The binder covers a largely helical surface of the DUF2513 domain-containing protein from Marinilactibacillus psychrotolerans. Most of this surface lies toward the target's C-terminus, where aliphatic side chains mingle with lysine, arginine and glutamate. All structures and binding effects described here come from computation, not experiment.

Target sequence: MDYFDLYKQVLIVIREERPRDGQSLIKEMNQKNVILEALNEGVGSDLLVQFTFETLENLIEENLIKGKIVRTKEGTLYTIEHLTTAGHQYLQYTKDPTTKEKIKSVLREEGIPMTPQALTKVIARLVL

The starting design, a 76-residue minibinder and the first lead: DKADEKINKYLSRFLKRLIEEYKDNPEMFELFKEEYEVISDKSLSEKEKTKKLMEVQKKFSYVKPNVVLREFLGLN

Predicted structure:
Amino acid sequence: MDYFDLYKQVLIVIREERPRDGQSLIKEMNQKNVILEALNEGVGSDLLVQFTFETLENLIEENLIKGKIVRTKEGTLYTIEHLTTAGHQYLQYTKDPTTKEKIKSVLREEGIPMTPQALTKVIARLVL
Amino acid sequence: DKADEKINKYLSRFLKRLIEEYKDNPEMFELFKEEYEVISDKSLSEKEKTKKLMEVQKKFSYVKPNVVLREFLGLN
Repeated sequence: MDYFDLYKQVLIVIREERPRDGQSLIKEMNQKNVILEALNEGVGSDLLVQFTFETLENLIEENLIKGKIVRTKEGTLYTIEHLTTAGHQYLQYTKDPTTKEKIKSVLREEGIPMTPQALTKVIARLVL
Repeated sequence: DKADEKINKYLSRFLKRLIEEYKDNPEMFELFKEEYEVISDKSLSEKEKTKKLMEVQKKFSYVKPNVVLREFLGLN
């Protein structure tokens, strides 16, 4: 699964469907090709939920999504308000596949792991 | 972590090149200089860097939007 596509789809879902919380986000994401294709390739549904929540956390931490992360003894709860200006600009600039490939090229040349966290941080700091 | 250090090292080099390129453009020069100072400050956590970069961008909102990303992509 390409985590870049997962990050974009989460931002798109929040922009278009306005889920209020983690469960509503998962409900909307389960209908999207990035998730359906991963299920067809044999990725477990629990793992995809975990990846989606990690994505949401990273996007909140890097200020692409306005929201809150609340740790409780029963688990982590998410509130989702809206995309920030940076989140909207992320979607605008990543429509061009050249942007995605140029960022990946920098990660490779610098020996930076091709992780969701690294990709998000580079993009977030370039749009700020 | 090691990825964060490498990202910040790359961004520092990139911003330092922009500072030199834009020495004769006071608004762009000051913006890139302030962003460089945040990115290269090893005393700041990654969360503090994100917060301070947001403050810098707000301060320079009258300059072209997304100017660092536009320079990264080679756009005008």

The binder meets the target mainly through helices 1, 3 and 4. Mutations always refer to the binder, and each design is built from the current lead and compared with it.

The first design makes E46D and T50A in helix 3, and the modelled interface deteriorates. The shorter aspartate keeps the salt bridges to target K121 and R125 but sits near the like charge of target E62. Alanine gives up threonine's hydrogen bonds to target E62 and R125, making only a backbone bond to target N63. Either change could be responsible.

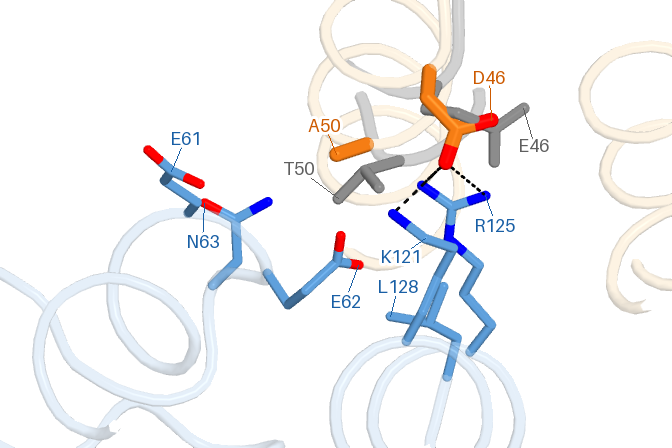
E46D and T50A near target E62, N63, K121 and R125, with old side chains gray, new ones orange and target residues blue. Only one of the repeated predictions is pictured each time, with dashes for its possible hydrogen bonds; the text goes by what most predictions agree on, which may be fewer bonds.

Y10K, I39A, M54Q and N66G together are expected to hurt badly. No reliable binding arrangement emerges, so only the former contacts are known. Binder Y10 lies against target V106 and E110, I39 grazes target R125, M54 meets target N63 and L128, and N66 hydrogen-bonds to target Q89. The blame cannot be divided.

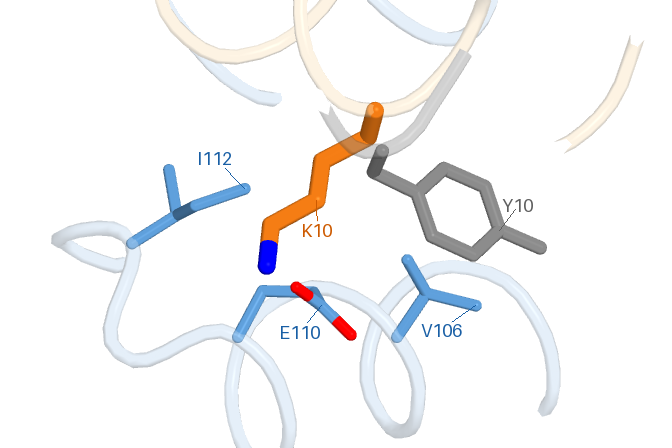
Y10K, laid onto the lead's pose, beside target V106, E110 and I112.

With K6R and I7F in helix 1, the design comes out far behind in the prediction. Arginine reproduces lysine's contacts with target G111 and I112. Phenylalanine trades target A118 for R125, while binder L11 loses its own contact with that arginine. The ring may be too bulky for the space isoleucine fills.

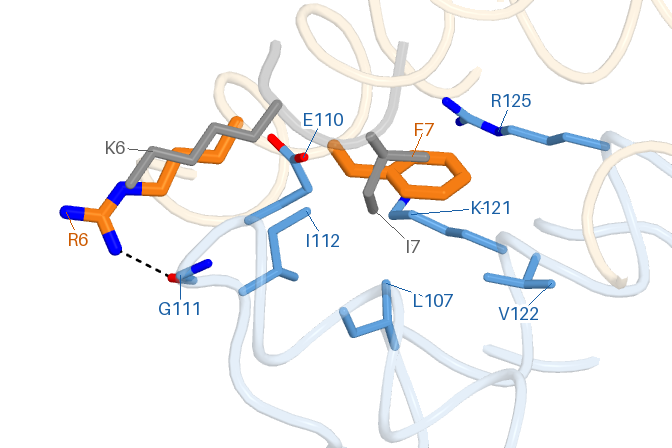
I7F and K6R with target G111, I112, K121, V122 and R125.

M54N with F72L is predicted to weaken binding. Asparagine in helix 3 gains a hydrogen bond to target N63 but lets go of target L128. In helix 4, phenylalanine rests against target K102, I103, V106 and L126, whereas leucine only brushes three of them. Neighboring binder residues pick up contacts, apparently too little to replace the lost nonpolar surface.

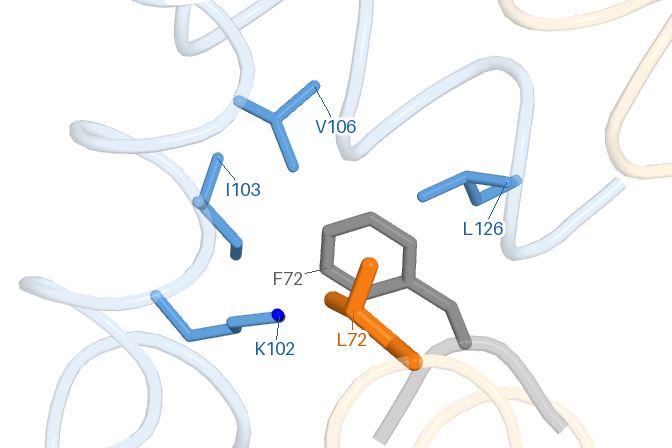
F72L facing target K102, I103, V106 and L126.

The combination A3R, K47M and L73F is predicted to be strongly deleterious, and its placement on the target is uncertain. In the lead, binder A3 touches target P113, L73 touches target T99, and K47 has no lasting partner. Both contacting side chains grow, so crowding is one possibility.

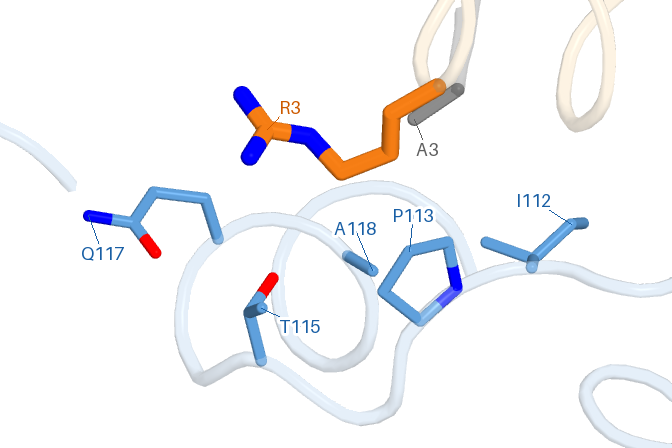
A3R near target I112, P113, Q117 and A118.

When I39K accompanies L73F, the modelled interface deteriorates severely, again with no dependable pose. Lysine would bring a positive charge from helix 2 close to target R125. The recurrence of L73F casts suspicion on a ring beside target T99, although it is never tested alone.

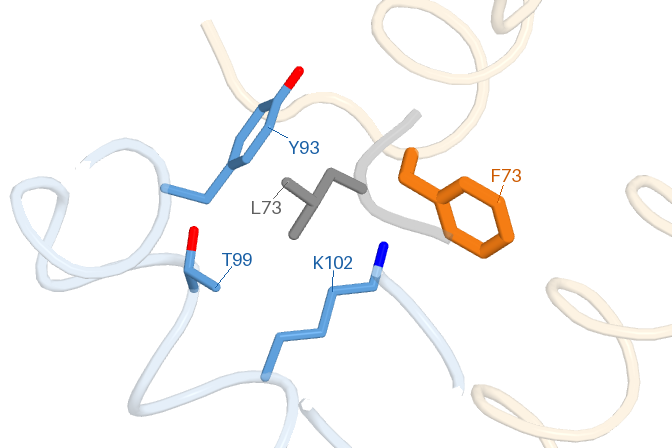
L73F, laid onto the lead's pose, with target Y93, T99 and K102.

E46W and R70M are predicted to be neutral as a pair. Tryptophan gives up the salt bridges to target K121 and R125, but lies against both and hydrogen-bonds to target E62. Methionine replaces a hydrogen bond to target Y93 with nonpolar contact. Added packing seems to offset the polar losses, which include binder N8's bond to target R125. The lead stays.

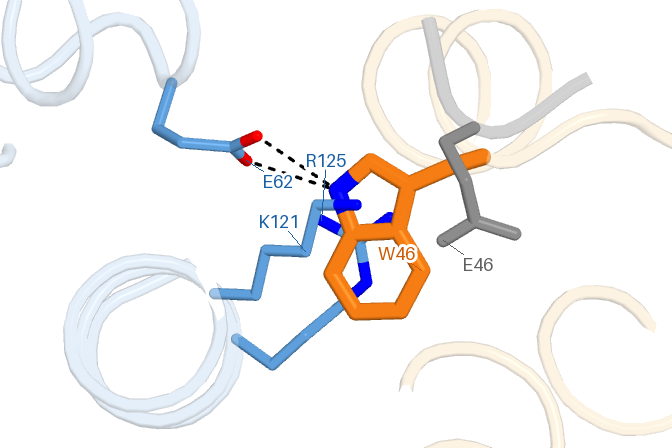
E46W among target E62, K121 and R125.

A design carrying K47R, V68T and R70L comes out level in the prediction. Position 47 still has no steady partner, and threonine reaches target V127. Leucine loses the hydrogen bond to target Y93 but settles among target Y93, T99, I103, L126 and V127. These broader contacts bring no net gain, and the mutations are not kept.

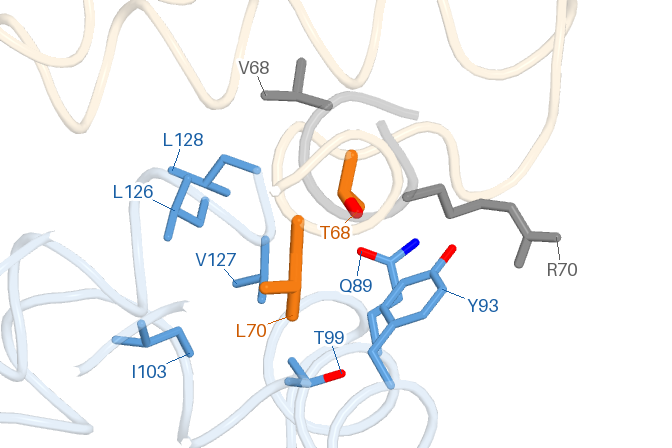
R70L and V68T near target Y93, I103, L126 and V127, with the old binder laid onto the new pose.

Y10R, T50S, V67I and L69F are predicted to weaken binding greatly, and the complex cannot be modelled with confidence. Binder V67 has no regular target contact, but L69 fits against target Y93 and L126 and shares a backbone hydrogen bond with the latter. A ring could disturb that fit, though the changes at binder positions 10 and 50 also affect the interface.

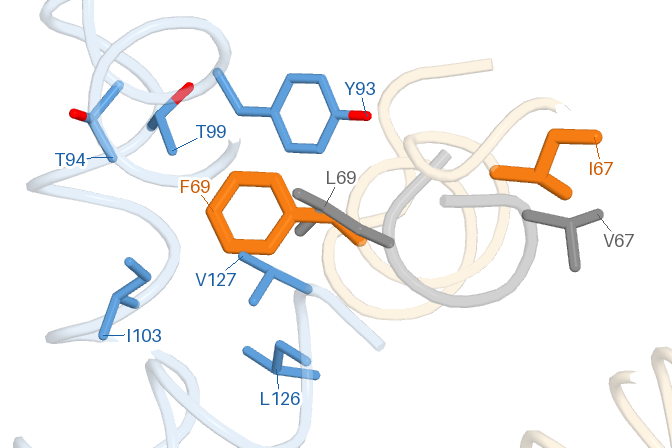
L69F and V67I with target Y93, I103, L126 and V127.

Introducing A3I and K6E into helix 1 is expected to hurt. Isoleucine adds target A118 to the existing contact with target P113. Glutamate stays against target I112 but cannot donate lysine's hydrogen bond to the backbone of target G111, and binder T50 loses its bond to target E62. These losses may outweigh the extra packing.

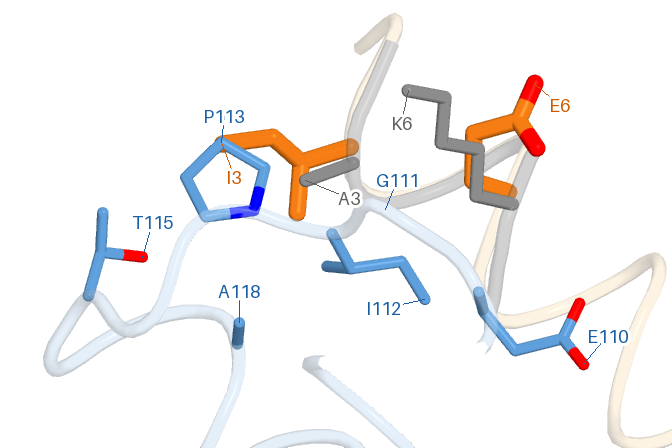
A3I and K6E beside target G111, I112, P113 and A118.

Y10I, T50A and L69F leave the design far behind in the prediction, without a trustworthy pose. They remove the ring beside target V106 and the hydroxyl beside target E62, and again enlarge the residue facing target Y93 and L126. L69F is common to two large setbacks, but both also alter binder positions 10 and 50.

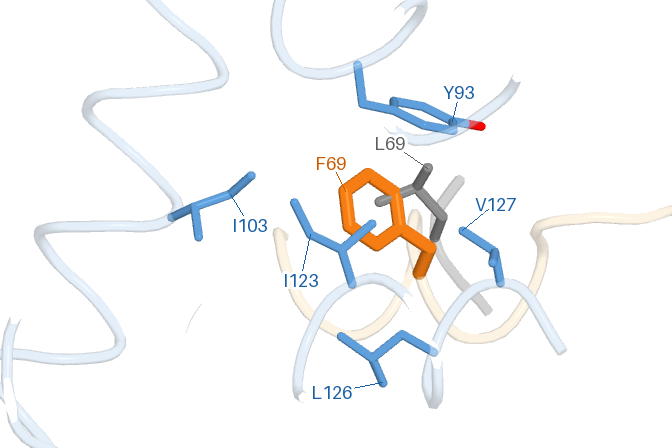
L69F near target Y93, I123, L126 and V127.

For Y10F, K47R and T50L, the predicted effect is neutral and the lead is unchanged. Phenylalanine preserves the contacts with target V106 and E110, suggesting that tyrosine's hydroxyl is dispensable. Arginine again finds no partner. Leucine lies against target E62 and R125 without threonine's hydrogen bonds, so those bonds appear replaceable too.

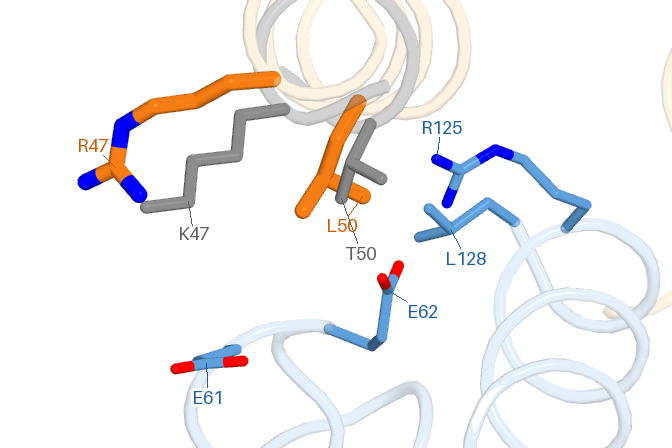
T50L and K47R with target E61, E62, R125 and L128.

Pairing T50Y with F72E is predicted to be highly deleterious. No convincing complex forms in the model. Glutamate would put a charge where phenylalanine covers target I103, V106 and L126, which is usually costly, and tyrosine may crowd target E62 and R125.

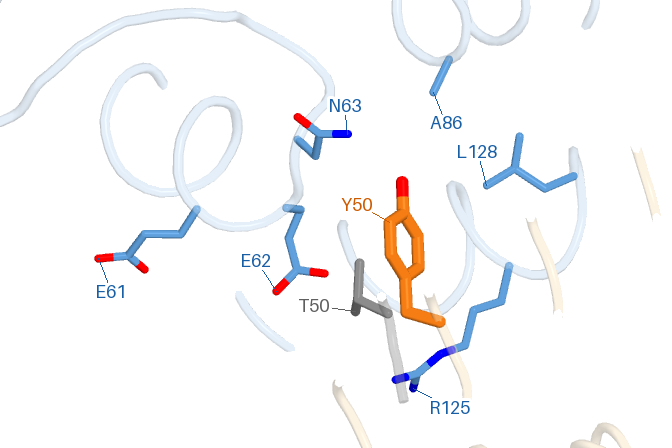
T50Y near target E62, N63, R125 and L128.

With A3L, Y10N, E35L and N66S, the modelled interface improves, and this design becomes the current lead. Leucine at position 3 extends from target P113 to Q117, A118 and K121. Asparagine leaves target V106 and E110 for I112. Binder L35 only skims target R125, and S66 gives up the hydrogen bond to target Q89. The pose shifts, and binder D4 gains a salt bridge to target R125 as E46 loses one to target K121. The wider reach of binder L3 is a plausible benefit, but no mutation is isolated.

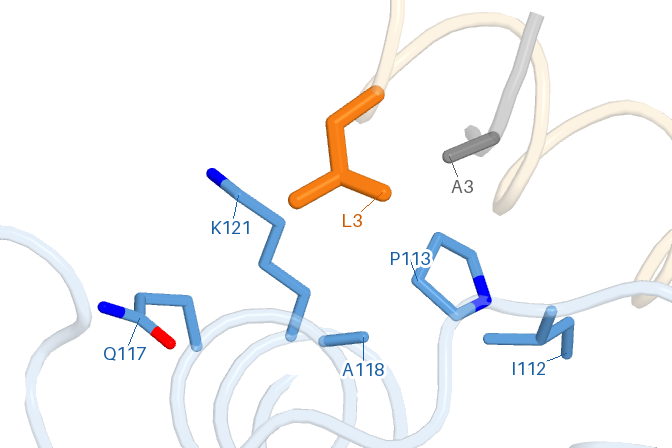
A3L with target P113, Q117, A118 and K121.

E46V and P65N are expected to hurt greatly. Valine cannot keep the salt bridge to target R125, and loop position 65 loses its backbone hydrogen bond with target L128. The binder adopts a different pose, with the valine faintly touching target G111 and P113 and the asparagine against target L47. The lost contacts may have helped orient it.

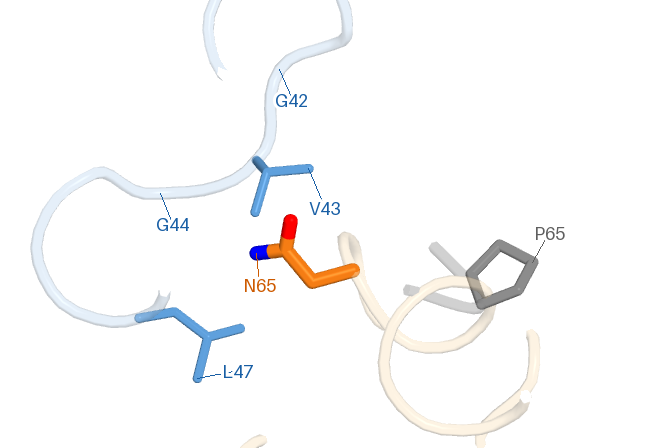
P65N near target V43, G44 and L47, with the old binder laid onto the new pose.

The set L31M, L53D, Q57I and S66I is predicted to weaken binding sharply, leaving the pose unresolved. Isoleucine cannot make binder Q57's hydrogen bond to the backbone of target V127, and aspartate removes the nonpolar surface that binder L53 lays against target R125. The other two mutations alter side chains near target L128 and Y93 and may contribute.

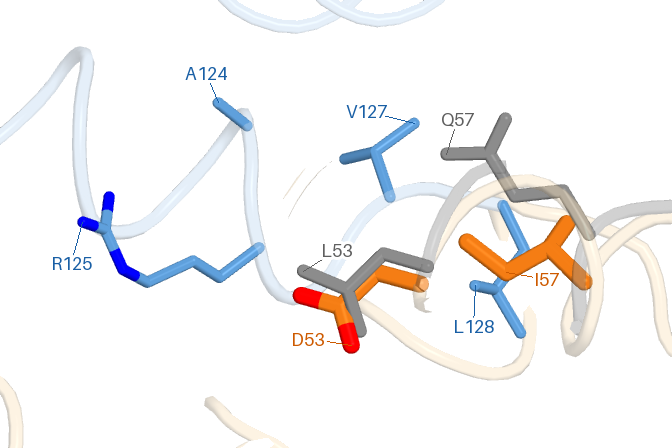
Q57I and L53D, laid onto the lead's pose, beside target A124, R125, V127 and L128.

L31V, Q57K and P65K come out ahead in the prediction and are carried forward. Valine keeps the contact with target L128. Binder K57 hydrogen-bonds to the backbone of target A124 as well as V127, while K65 retains the backbone bond with target L128 and adds packing against it and target T85. Lysine probably suits this chain end because its long stem can pack while its amine reaches backbone carbonyls. Elsewhere, binder N10 gains a bond to the backbone of target E110 and E46 regains target K121, although L3 loses much of its reach.

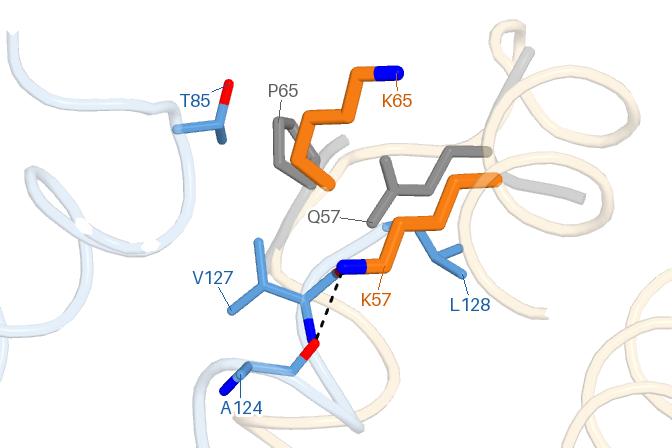
Q57K and P65K with target T85, A124, V127 and L128.

After I7V, R13K, R17K and I39D, the modelled interface deteriorates drastically and no pose is well supported. Valine shortens the side chain facing target A118 and K121. The lysines replace arginines that engage target E110 through a backbone hydrogen bond and a salt bridge. Aspartate removes binder I39's nonpolar contact with target R125. Several modest losses may be adding up.

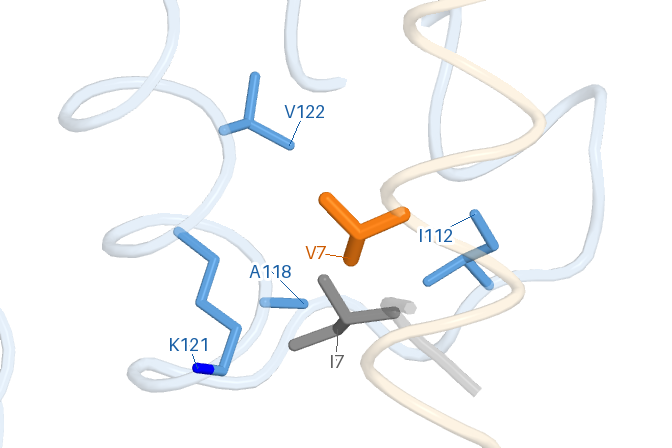
I7V facing target I112, A118, K121 and V122.

K49R and T50S in helix 3 are predicted to be beneficial, giving a new lead. Both original residues only graze target R125. Arginine makes no steady contact, but serine hydrogen-bonds to target N63. Binder L3, D4 and I7 also gain contacts with target K121, R125 and I112, respectively, while R13 and E46 each lose a polar interaction. The serine bond may explain the gain, though T50S also appears in an earlier setback with different partners.

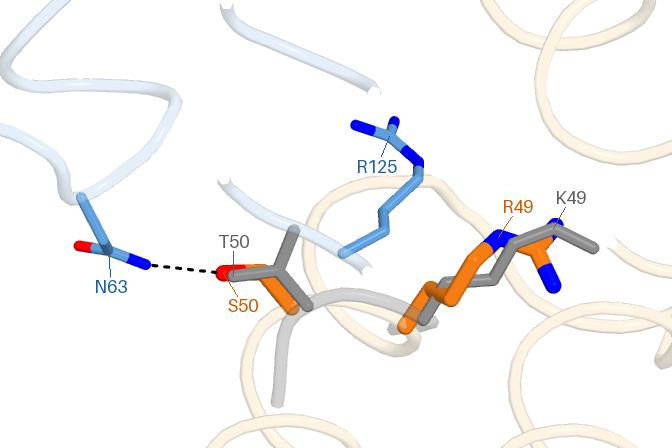
T50S and K49R near target N63 and R125.

This design is the best overall. It carries A3L, Y10N, L31V, E35L, K49R, T50S, Q57K, P65K and N66S, has a confidently modelled interface, and comes out far ahead of the start in the prediction.

Final sequence: DKLDEKINKNLSRFLKRLIEEYKDNPEMFEVFKELYEVISDKSLSEKERSKKLMEVKKKFSYVKKSVVLREFLGLN

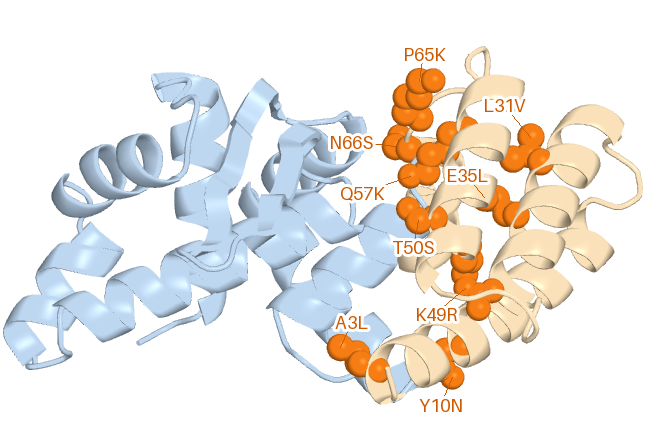
The final complex, with the target pale blue, the binder pale orange and side chains that differ from the start as orange spheres.

Against this target, the predictions favor two nonpolar contact regions edged by polar groups. In helix 1, binder L3, I7 and L11 supply aliphatic side chains to the stretch from target I112 to L126. In helix 4, binder L69, F72 and L73 cover target Y93, I103, V106 and L126, with the ring best placed at position 72. Target R125 is met by acids at binder positions 4 and 46, a hydrogen bond from binder N8 and packing from binder L53. Small polar residues at binder positions 10 and 50 suit the backbone of target E110 and target N63, and lysines at 57 and 65 suit the target's C-terminus. Binder position 70 appears to accept either polar or nonpolar side chains.

The predictions disfavor designs with rings at binder positions 7, 69 or 73, a smaller or charged residue at 72, or replacements for I39. Because every design changes several residues at once, these preferences are inferences from combinations.